# Fitting a Minibinder to a Helicase Surface

How does a small protein cover a patch of oily side chains when charged ones stand right beside it? Aromatic and aliphatic groups generally benefit from being shielded from water, whereas lysines and arginines need either water or a polar partner. Our target, a helicase sequence from Pseudomonadota that may represent a single domain, presents this mixture on a largely helical surface.

Target sequence: MLKFKFLLWALAQMLQRKIKHSPDCAQYVGAKRLLFQIRTASGAGRHYVIENGAIQSFAGLSPNAQFTLSFTNAAKGFSILSAKDAQAAFIRGVGSKDLTISGDFREVMWFQGLTAFLQPPKIVSPYDRTAF

Starting binder, a 63-residue minibinder with three helices: DDDDFIEKLDKMSDEEMRRMLRRLYEEFEREFREGGDDLDEEEREEYRMFRELLKRVLEFLAD

A model of the two together, with the target as the first chain:
């Protein structure tokens, strides 16, 4: 449970720094206003507010979340969210029903684009370190 | 408990956060070095995933 909650907190921290230090990321975010949440089926989670060119996270769930990522349990959530190939792990998680996505699908797709800024390029620079 | 730790992180300055997370990273590295052979493959993979997460957070805080 702690690893999952730490990862949810860390996600906002990494995105906030990326928005602050990457002009491309800041431009992608623009004037976006979005509230979403990431949780387990048992109710542990955080909600996130994107506004004013920034992201913040808060403990607990919000009834106003525009979309929700729900994992069957914290171990599955940690495994999927921390996977090296996040997109592949996400697709497999949905297929295996370890991850359930609900709410505004267009906002989910926008968020996927935002998280791509956290991943290194798979092909060239930086080279994938040959093994990882 | 878990919520107390995360709440503490939510209130830290970037420098306090960096200092605490660096200590946590070093402690995990030491524990793995001293006792890692006793872990099964699933436990080792979970350790590596969390270690990489800490490393990435520290890198983002340095920028």
């Amino acid at each position: 449970m702690l690893k999952f909650k730490f990862l949810l907190w860390a996600l906002a921290q990494m995105l906030q720094r990326k928005i602050k230090h990457s002009p491309d990321c800041a431009q992608y975010v623009g004037a976006k206003r979005l509230l979403f949440q990431i949780r387990t089926a048992s109710g542990a989670g955080r909600h996130y507010v994107i506004e004013n060119g920034a992201i913040q996270s808060f403990a607990g769930l919000s009834p106003n979340a525009q979309f929700t990522l729900s994992f069957t349990n914290a171990a599955k959530g940690f495994s999927i969210l921390s996977a090296k190939d996040a997109q592949a792990a996400f697709i497999r998680g949905v297929g295996s029903k370890d991850l359930t996505i609900s709410g505004d699908f267009r906002e989910v797709m926008w968020f996927q684009g935002l998280t791509a800024f956290l991943q290194p390029p798979k092909i060239v620079s930086p080279y994938d370190r040959t093994a990882f | 408990d878990d919520d107390d730790f995360i709440e503490k992180l939510d209130k830290m300055s970037d420098e306090e956060m960096r200092r605490m997370l660096r200590r946590l990273y070093e402690e995990f590295e030491r524990e793995f070095r001293e006792g890692g052979d006793d872990l099964d493959e699933e436990e080792r993979e979970e350790y590596r995933m969390f270690r990489e997460l800490l490393k990435r957070v520290l890198e983002f805080l340095a920028d």

All the structures and binding effects we discuss are predicted by computation, and none has been measured.

In the starting model, the binder's helix 1 lies against the target's Leu2, Lys5, Phe6 and Trp9, with a salt bridge to Arg46. Helix 2 reaches the target's Phe6, Trp9 and Arg17. Helix 3 runs from the target's Lys3 and Phe78 past Phe6 to Met14 and Leu118, and the binder's tail meets target His21.

## 1. L9F, L61M and D63Q

Q: In your opinion, do L9F, L61M and D63Q together push the predicted affinity up or down?

A: Down, so we keep the starting design.

In helix 1, the binder's new Phe9 touches target Phe6 and Trp9, as leucine does, and Met61 in helix 3 still meets target Arg17. In the tail, Gln63 stays against target His21 but loses a backbone hydrogen bond to it. Binder Asp2 and Asp3 gain packing against target Lys5, while binder Leu21 loses target Trp9. The larger ring may crowd that neighbourhood, but we cannot separate the three mutations.

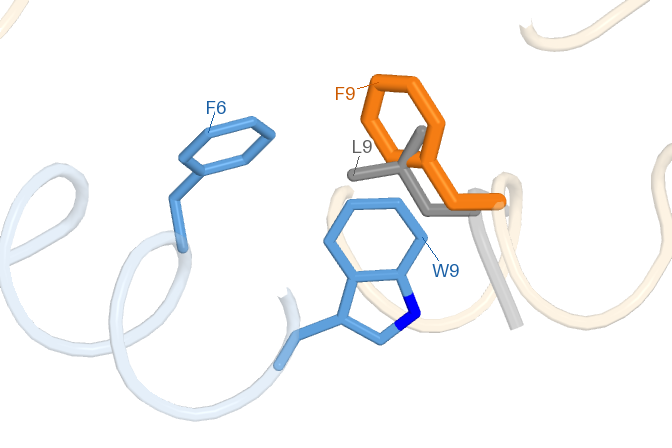
L9F beside target Phe6 and Trp9, with the old side chain in gray, the new one in orange and target residues in blue. In every panel, a dashed line is a polar contact in that particular model; the text goes by what most predictions agree on, which may be fewer bonds.

## 2. F5E, F50E and V57I

Q: Is the combination of F5E, F50E and V57I expected to favour binding or disfavour it?

A: It disfavours it strongly, and no reliable bound arrangement emerges.

We can reason only from the old contacts. Binder Phe5, in helix 1, covers target Leu2. In helix 3, Phe50 sits against target Lys3, Phe6 and Phe78, and Val57 meets target Met14. Burying glutamate in place of an aromatic ring is usually costly, which is a plausible explanation, though the bulkier isoleucine may also contribute.

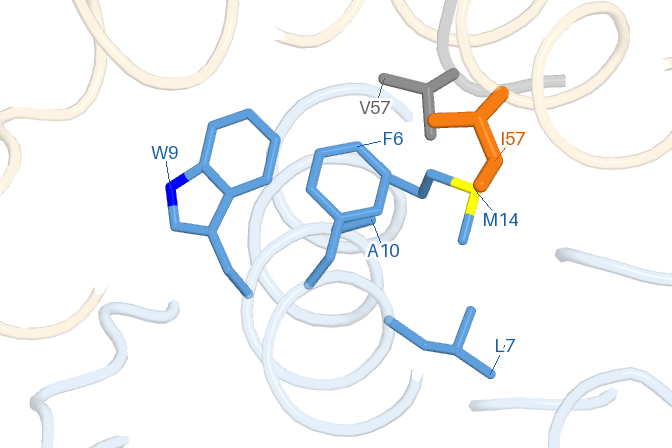
V57I with target Phe6, Leu7, Trp9, Ala10 and Met14.

## 3. M49A

Q: In predicted binding, is the M49A mutant an improvement or a regression?

A: An improvement, and it becomes the best design so far.

The binder's Met49, in helix 3, reaches target Phe78, Ser79 and Ser82. Alanine keeps only the Phe78 contact, and binder Glu46 now settles against that ring too. Perhaps the long methionine fits awkwardly beside the polar serines, and a methyl group lets the helix sit more comfortably. We carry M49A forward.

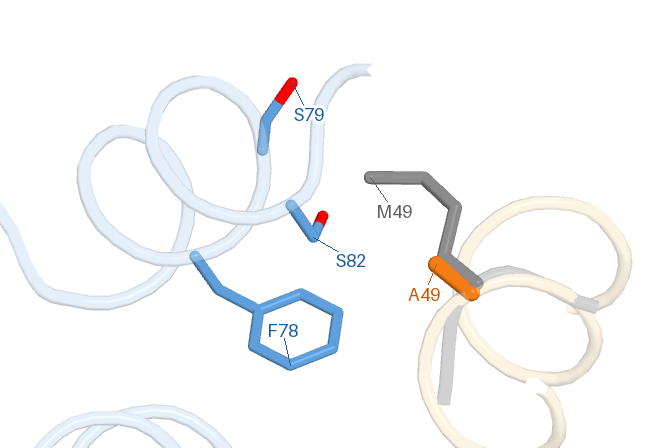
M49A beside target Phe78, Ser79 and Ser82.

## 4. R18I

Q: Say we put R18I into the binder. Gain, loss, or no real change in modelled binding?

A: No real change, so Arg18 stays.

Neither arginine nor isoleucine at this helix 2 position holds a lasting contact with the target, which probably explains why removing a charge matters so little. Binder Val57 picks up a contact with target Ala10, without evident benefit.

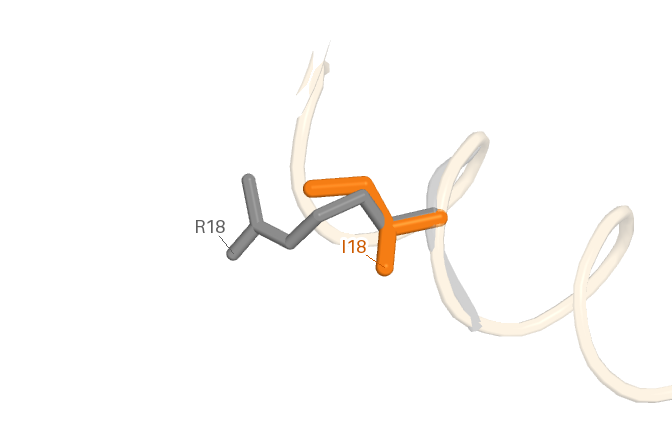
R18I, with no target residue near enough to be drawn.

## 5. F5L, L9F and D63E

Q: Could you tell me whether the mutant with F5L, L9F and D63E loses or gains predicted affinity?

A: It loses predicted affinity, and we set it aside.

Each position keeps its partners: binder Leu5 meets target Leu2, Phe9 meets target Phe6 and Trp9, and Glu63 meets target His21. Yet binder Leu21 again parts from target Trp9, as in mutant 1. The shared L9F is a reasonable suspect, although both mutants also alter position 63 and neither tests it alone.

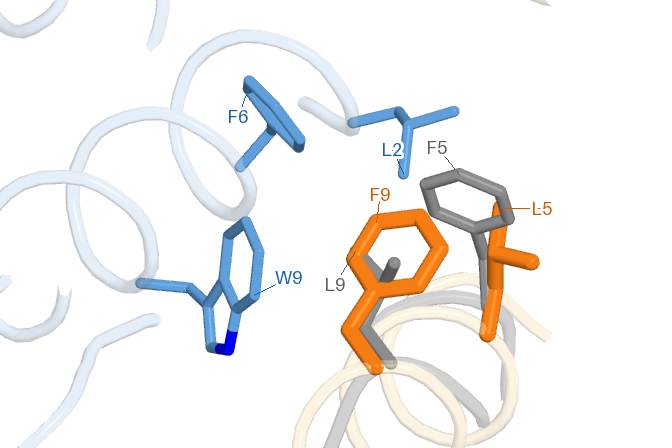
L9F and F5L with target Leu2, Phe6 and Trp9.

## 6. L61I

Q: Is L61I predicted to be deleterious to binding?

A: No, it is about neutral, and we retain leucine.

Near the end of helix 3, binder Leu61 only grazes target Arg17. Isoleucine, the same size but branched closer to the backbone, rests against that arginine more fully. A fuller contact need not mean a better complex.

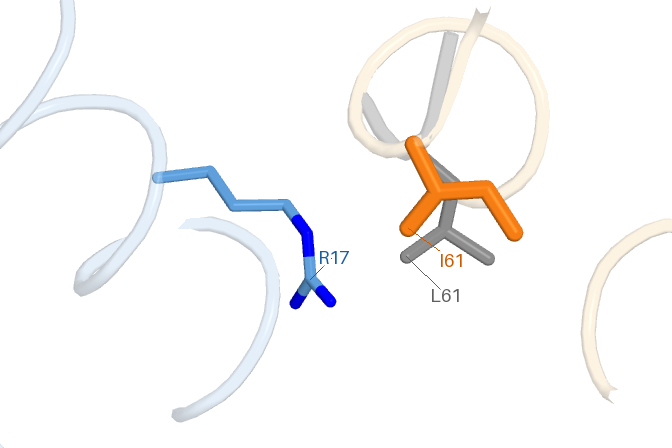
L61I beside target Arg17.

## 7. F5L, D10R and F60L

Q: Which way do you think F5L, D10R and F60L move the computed affinity, up or down?

A: Far down, and the binder cannot be placed on the target with confidence.

In the best design so far, binder Asp10 in helix 1 hydrogen-bonds to target Trp9 and pairs with target Arg46. An arginine there would face a like charge. The leucines, meanwhile, shrink binder Phe5, which covers target Leu2, and Phe60 in helix 3, which spans target Met14, Arg17, Lys18 and Leu118. Repulsion, lost packing or both could be responsible.

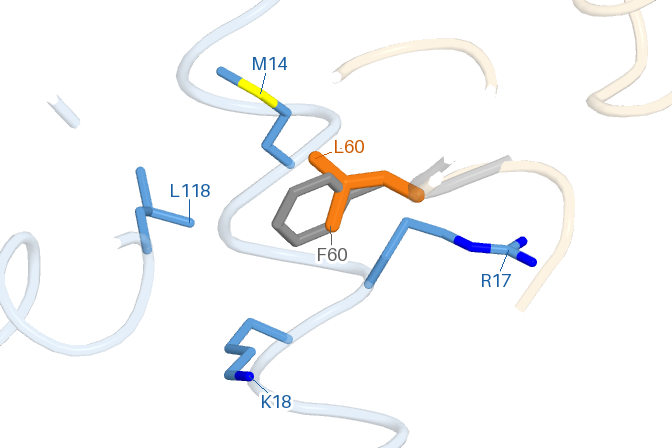
F60L with target Met14, Arg17, Lys18 and Leu118, the mutant laid onto the earlier design's pose.

## 8. V57A

Q: Does V57A favour or disfavour binding in the model?

A: It disfavours it, so the mutant is not kept.

Binder Val57 lies against target Trp9 and Met14 at this stage. Alanine makes only glancing contact with target Phe6 and Met14. With these neighbours around it, the shorter side chain may leave hydrophobic space poorly filled.

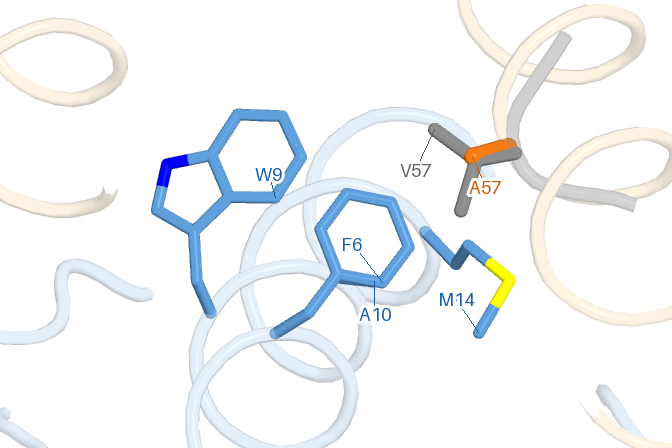
V57A with target Phe6, Trp9, Ala10 and Met14.

## 9. L61K

Q: Against the best design so far, is L61K an improvement or a regression in predicted binding?

A: A large regression.

Where binder Leu61 brushes target Arg17, lysine instead lies against target Gln13 and hydrogen-bonds to it. Meanwhile the salt bridge between binder Asp14 and target Arg17 disappears. An extra positive charge near that arginine may disrupt the pairing, at a cost the new hydrogen bond cannot repay.

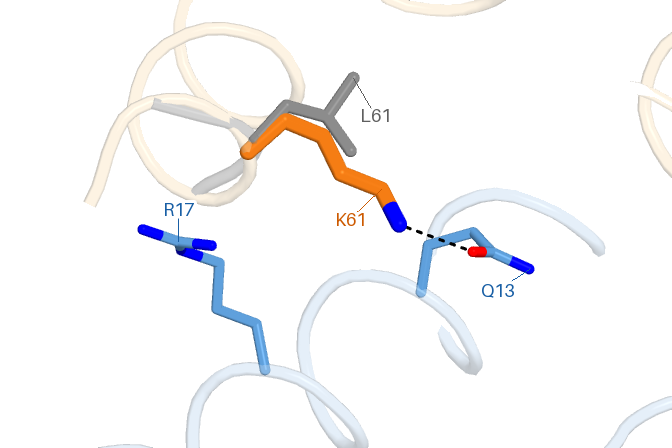
L61K beside target Gln13 and Arg17.

## 10. I6G, E46D and F60Q

Q: Suppose we introduce I6G, E46D and F60Q. Gain, loss, or no real change in expected binding?

A: A large loss.

Binder Ile6, in helix 1, nestles against target Lys5, Phe6 and Trp9; glycine offers only a backbone hydrogen bond to target Arg46. In helix 3, Asp46 keeps target Phe78 but loses Lys3. Binder Gln60 retains target Arg17 and bonds to the backbone of Gln13, giving up Met14, Lys18 and Leu118.

Helix 1 appears to shift. Binder Asp2 releases target Leu2, binder Asp10 exchanges its hydrogen bond to target Trp9 for one to the Ala59 backbone, and binder Phe5 gains target Lys5 and Phe6. Lost hydrophobic bulk is a likely cause, though no single mutation can be blamed.

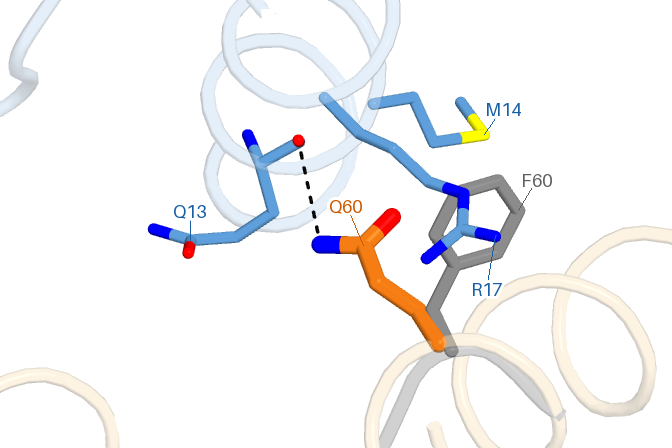
F60Q with target Gln13, Met14 and Arg17, the old binder laid onto the new pose.

## 11. D14M

Q: Can anyone tell me whether D14M loses or gains affinity in the prediction?

A: It loses a great deal of predicted affinity.

Binder Asp14, in helix 2, forms a salt bridge with target Arg17, which the uncharged methionine hardly touches. Binder Glu46 also loses target Lys3 and Phe78. New contacts from binder Asp2 to target Met1, and from the binder's Asp63 backbone to target Arg17, do not compensate. Together with mutant 9, this suggests that the salt bridge helps position the binder.

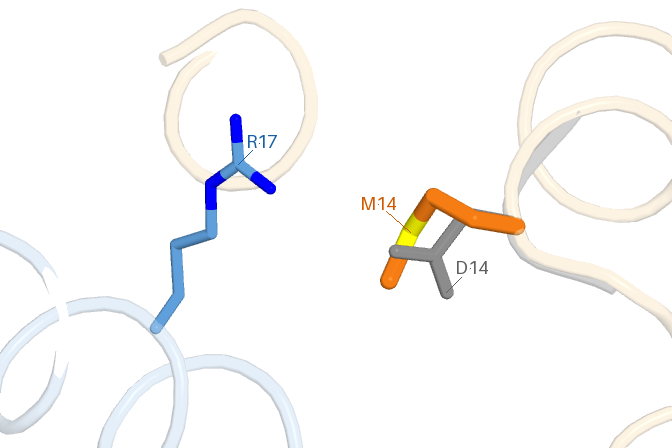
D14M beside target Arg17.

## 12. M17A, V57A and D63Q

Q: Are M17A, V57A and D63Q together deleterious to predicted binding?

A: No, they are highly advantageous. All three join M49A in the best design so far.

Binder Met17, in helix 2, leans on target Trp9, whereas Ala17 has no stable target contact. Binder Ala57 trades valine's packing against target Trp9 and Met14 for light touches on Phe6, Ala10 and Met14. Binder Gln63 stays against target His21, and binder Asp2 gains target Met1.

These contacts do not explain so large a gain. Recall that V57A alone is unfavourable, and that D63Q appears in an unfavourable combination. Trimming two side chains near target Trp9 might let the helices settle differently, but the credit belongs to the set.

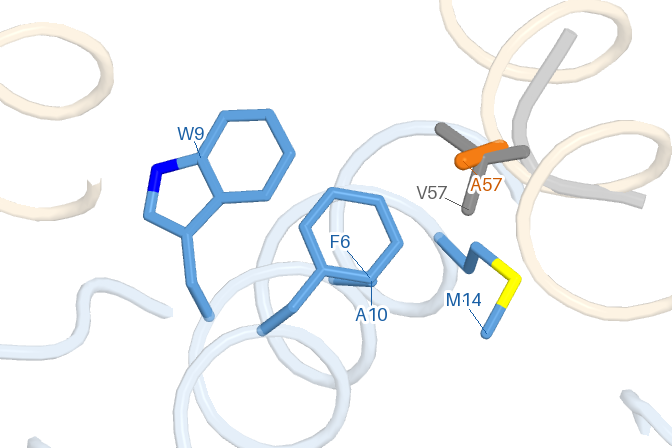
V57A among target Phe6, Trp9, Ala10 and Met14.

## 13. D2F

Q: What is your view: does D2F push the modelled affinity up or down?

A: Sharply down, leaving no trustworthy model of the complex.

At the start of helix 1, binder Asp2 touches target Met1 and Leu2 and hydrogen-bonds to the Leu2 backbone. Those oily neighbours might seem to invite phenylalanine, but its ring cannot make aspartate's hydrogen bonds. Aspartate also tends to stabilise the beginning of a helix. Either role could matter here.

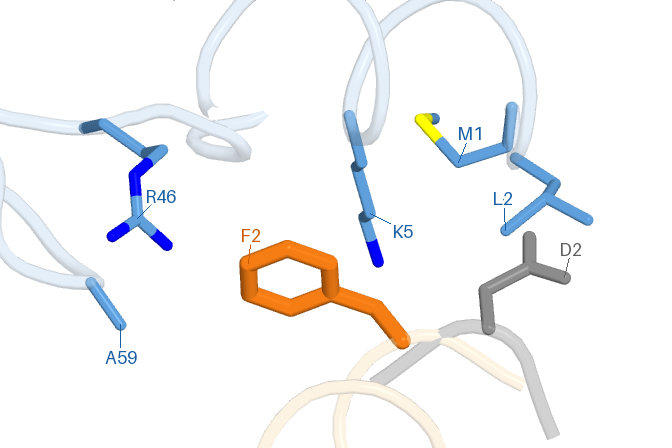
D2F with target Met1, Leu2, Lys5, Arg46 and Ala59, the mutant laid onto the earlier design's pose.

## 14. E15K

Q: Is E15K computed to favour binding or disfavour it?

A: Neither, it seems, and Glu15 stays.

This helix 2 position follows binder Asp14 directly, yet neither glutamate nor lysine engages the target consistently. Successive helical residues point about 100 degrees apart, which probably explains how a charge reversal is tolerated next to a sensitive position.

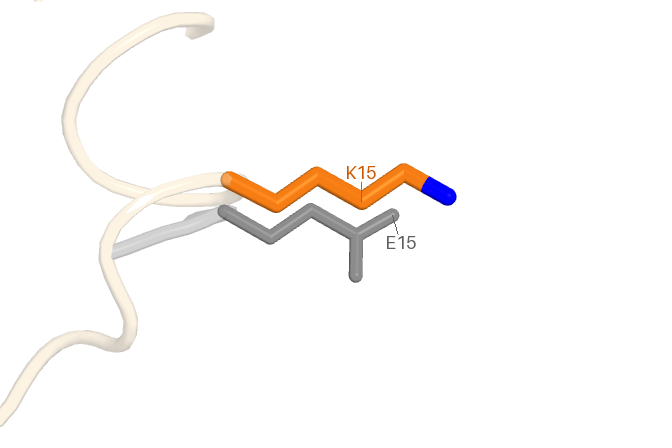
E15K, with no target residue close enough to appear.

## 15. L61I

Q: On the present background, is L61I an improvement or a regression in expected binding?

A: A regression, so leucine remains.

Binder Leu61 now skims target Trp9 and Arg17, while isoleucine presses against Trp9. The contacts alone do not explain the loss. Since the same mutation is neutral in mutant 6, the intervening changes may have left less tolerance for its branched shape.

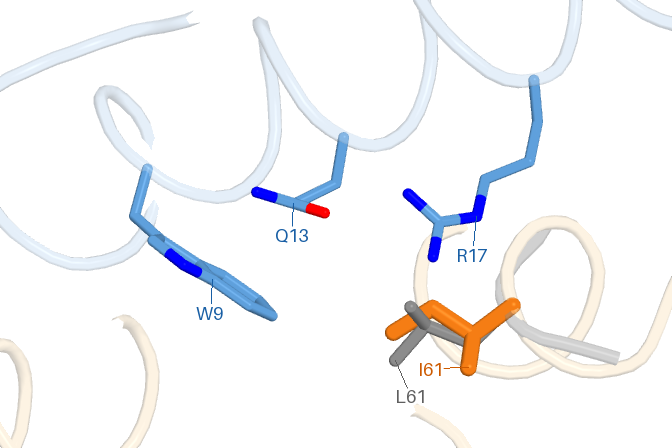
L61I with target Trp9, Gln13 and Arg17.

## 16. L9Y

Q: Say we build L9Y into the binder. Gain, loss, or no real change in predicted binding?

A: A large loss, with no dependable bound structure.

Binder Leu9 fits against target Phe6 and Trp9. Tyrosine brings a larger, rigid ring and a hydroxyl that needs a partner. Crowding would fit this result and both mutants containing L9F, though it remains an inference.

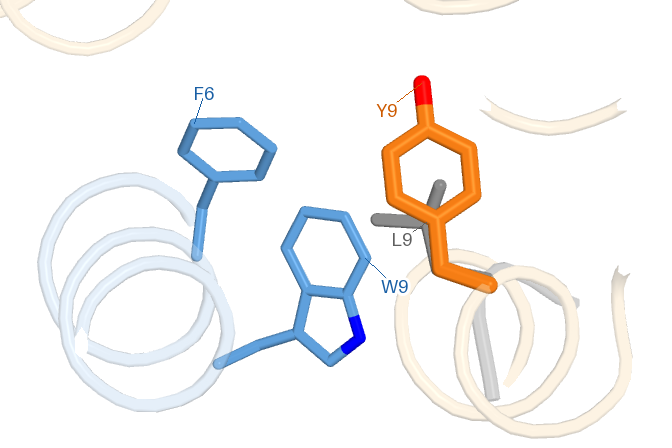
L9Y beside target Phe6 and Trp9.

## What this target wants from a binder

The best design overall is mutant 12, which carries M17A, M49A, V57A and D63Q and is predicted to bind far better than the start, with a confidently modelled interface.

Final sequence: DDDDFIEKLDKMSDEEARRMLRRLYEEFEREFREGGDDLDEEEREEYRAFRELLKRALEFLAQ

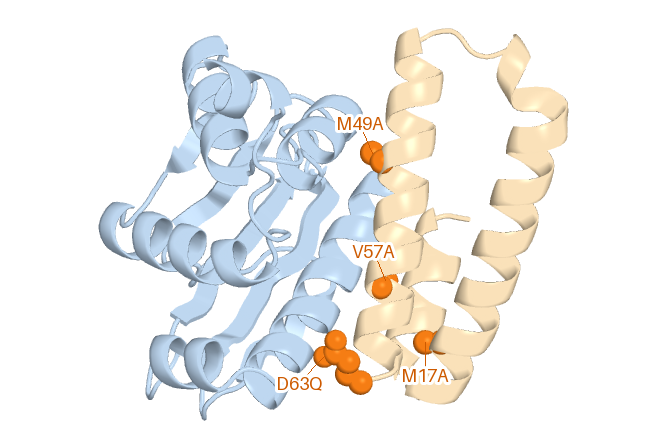
The final complex, with the target in pale blue, the binder in pale orange and the side chains changed by M17A, M49A, V57A and D63Q as orange spheres.

The predictions favour a hydrophobic centre. The binder's aliphatic Ile6, Leu9, Leu21, Leu53 and Leu54 gather around the target's Phe6 and Trp9 patch. On either side, binder Phe5 covers target Leu2, Phe50 meets target Phe6 and Phe78, and Phe60 spans target Met14 to Leu118. These phenylalanines are changed only in combinations, so their individual worth is uncertain.

Around that centre, the predictions favour matched polar groups: binder Asp2 at the target's Leu2 backbone, Asp14 opposite target Arg17 and, on less direct evidence, Asp10 beside target Trp9 and Arg46. They prefer alanine to methionine at binder position 49, and support Ala17, Ala57 and Gln63 as a set. Binder positions 15 and 18 tolerate the substitutions tried.

They argue against aromatic rings at binder positions 2 and 9, lysine or (in the final background) isoleucine at 61, removal of the charge at 14, and combinations that replace large hydrophobic contact residues with polar ones or glycine.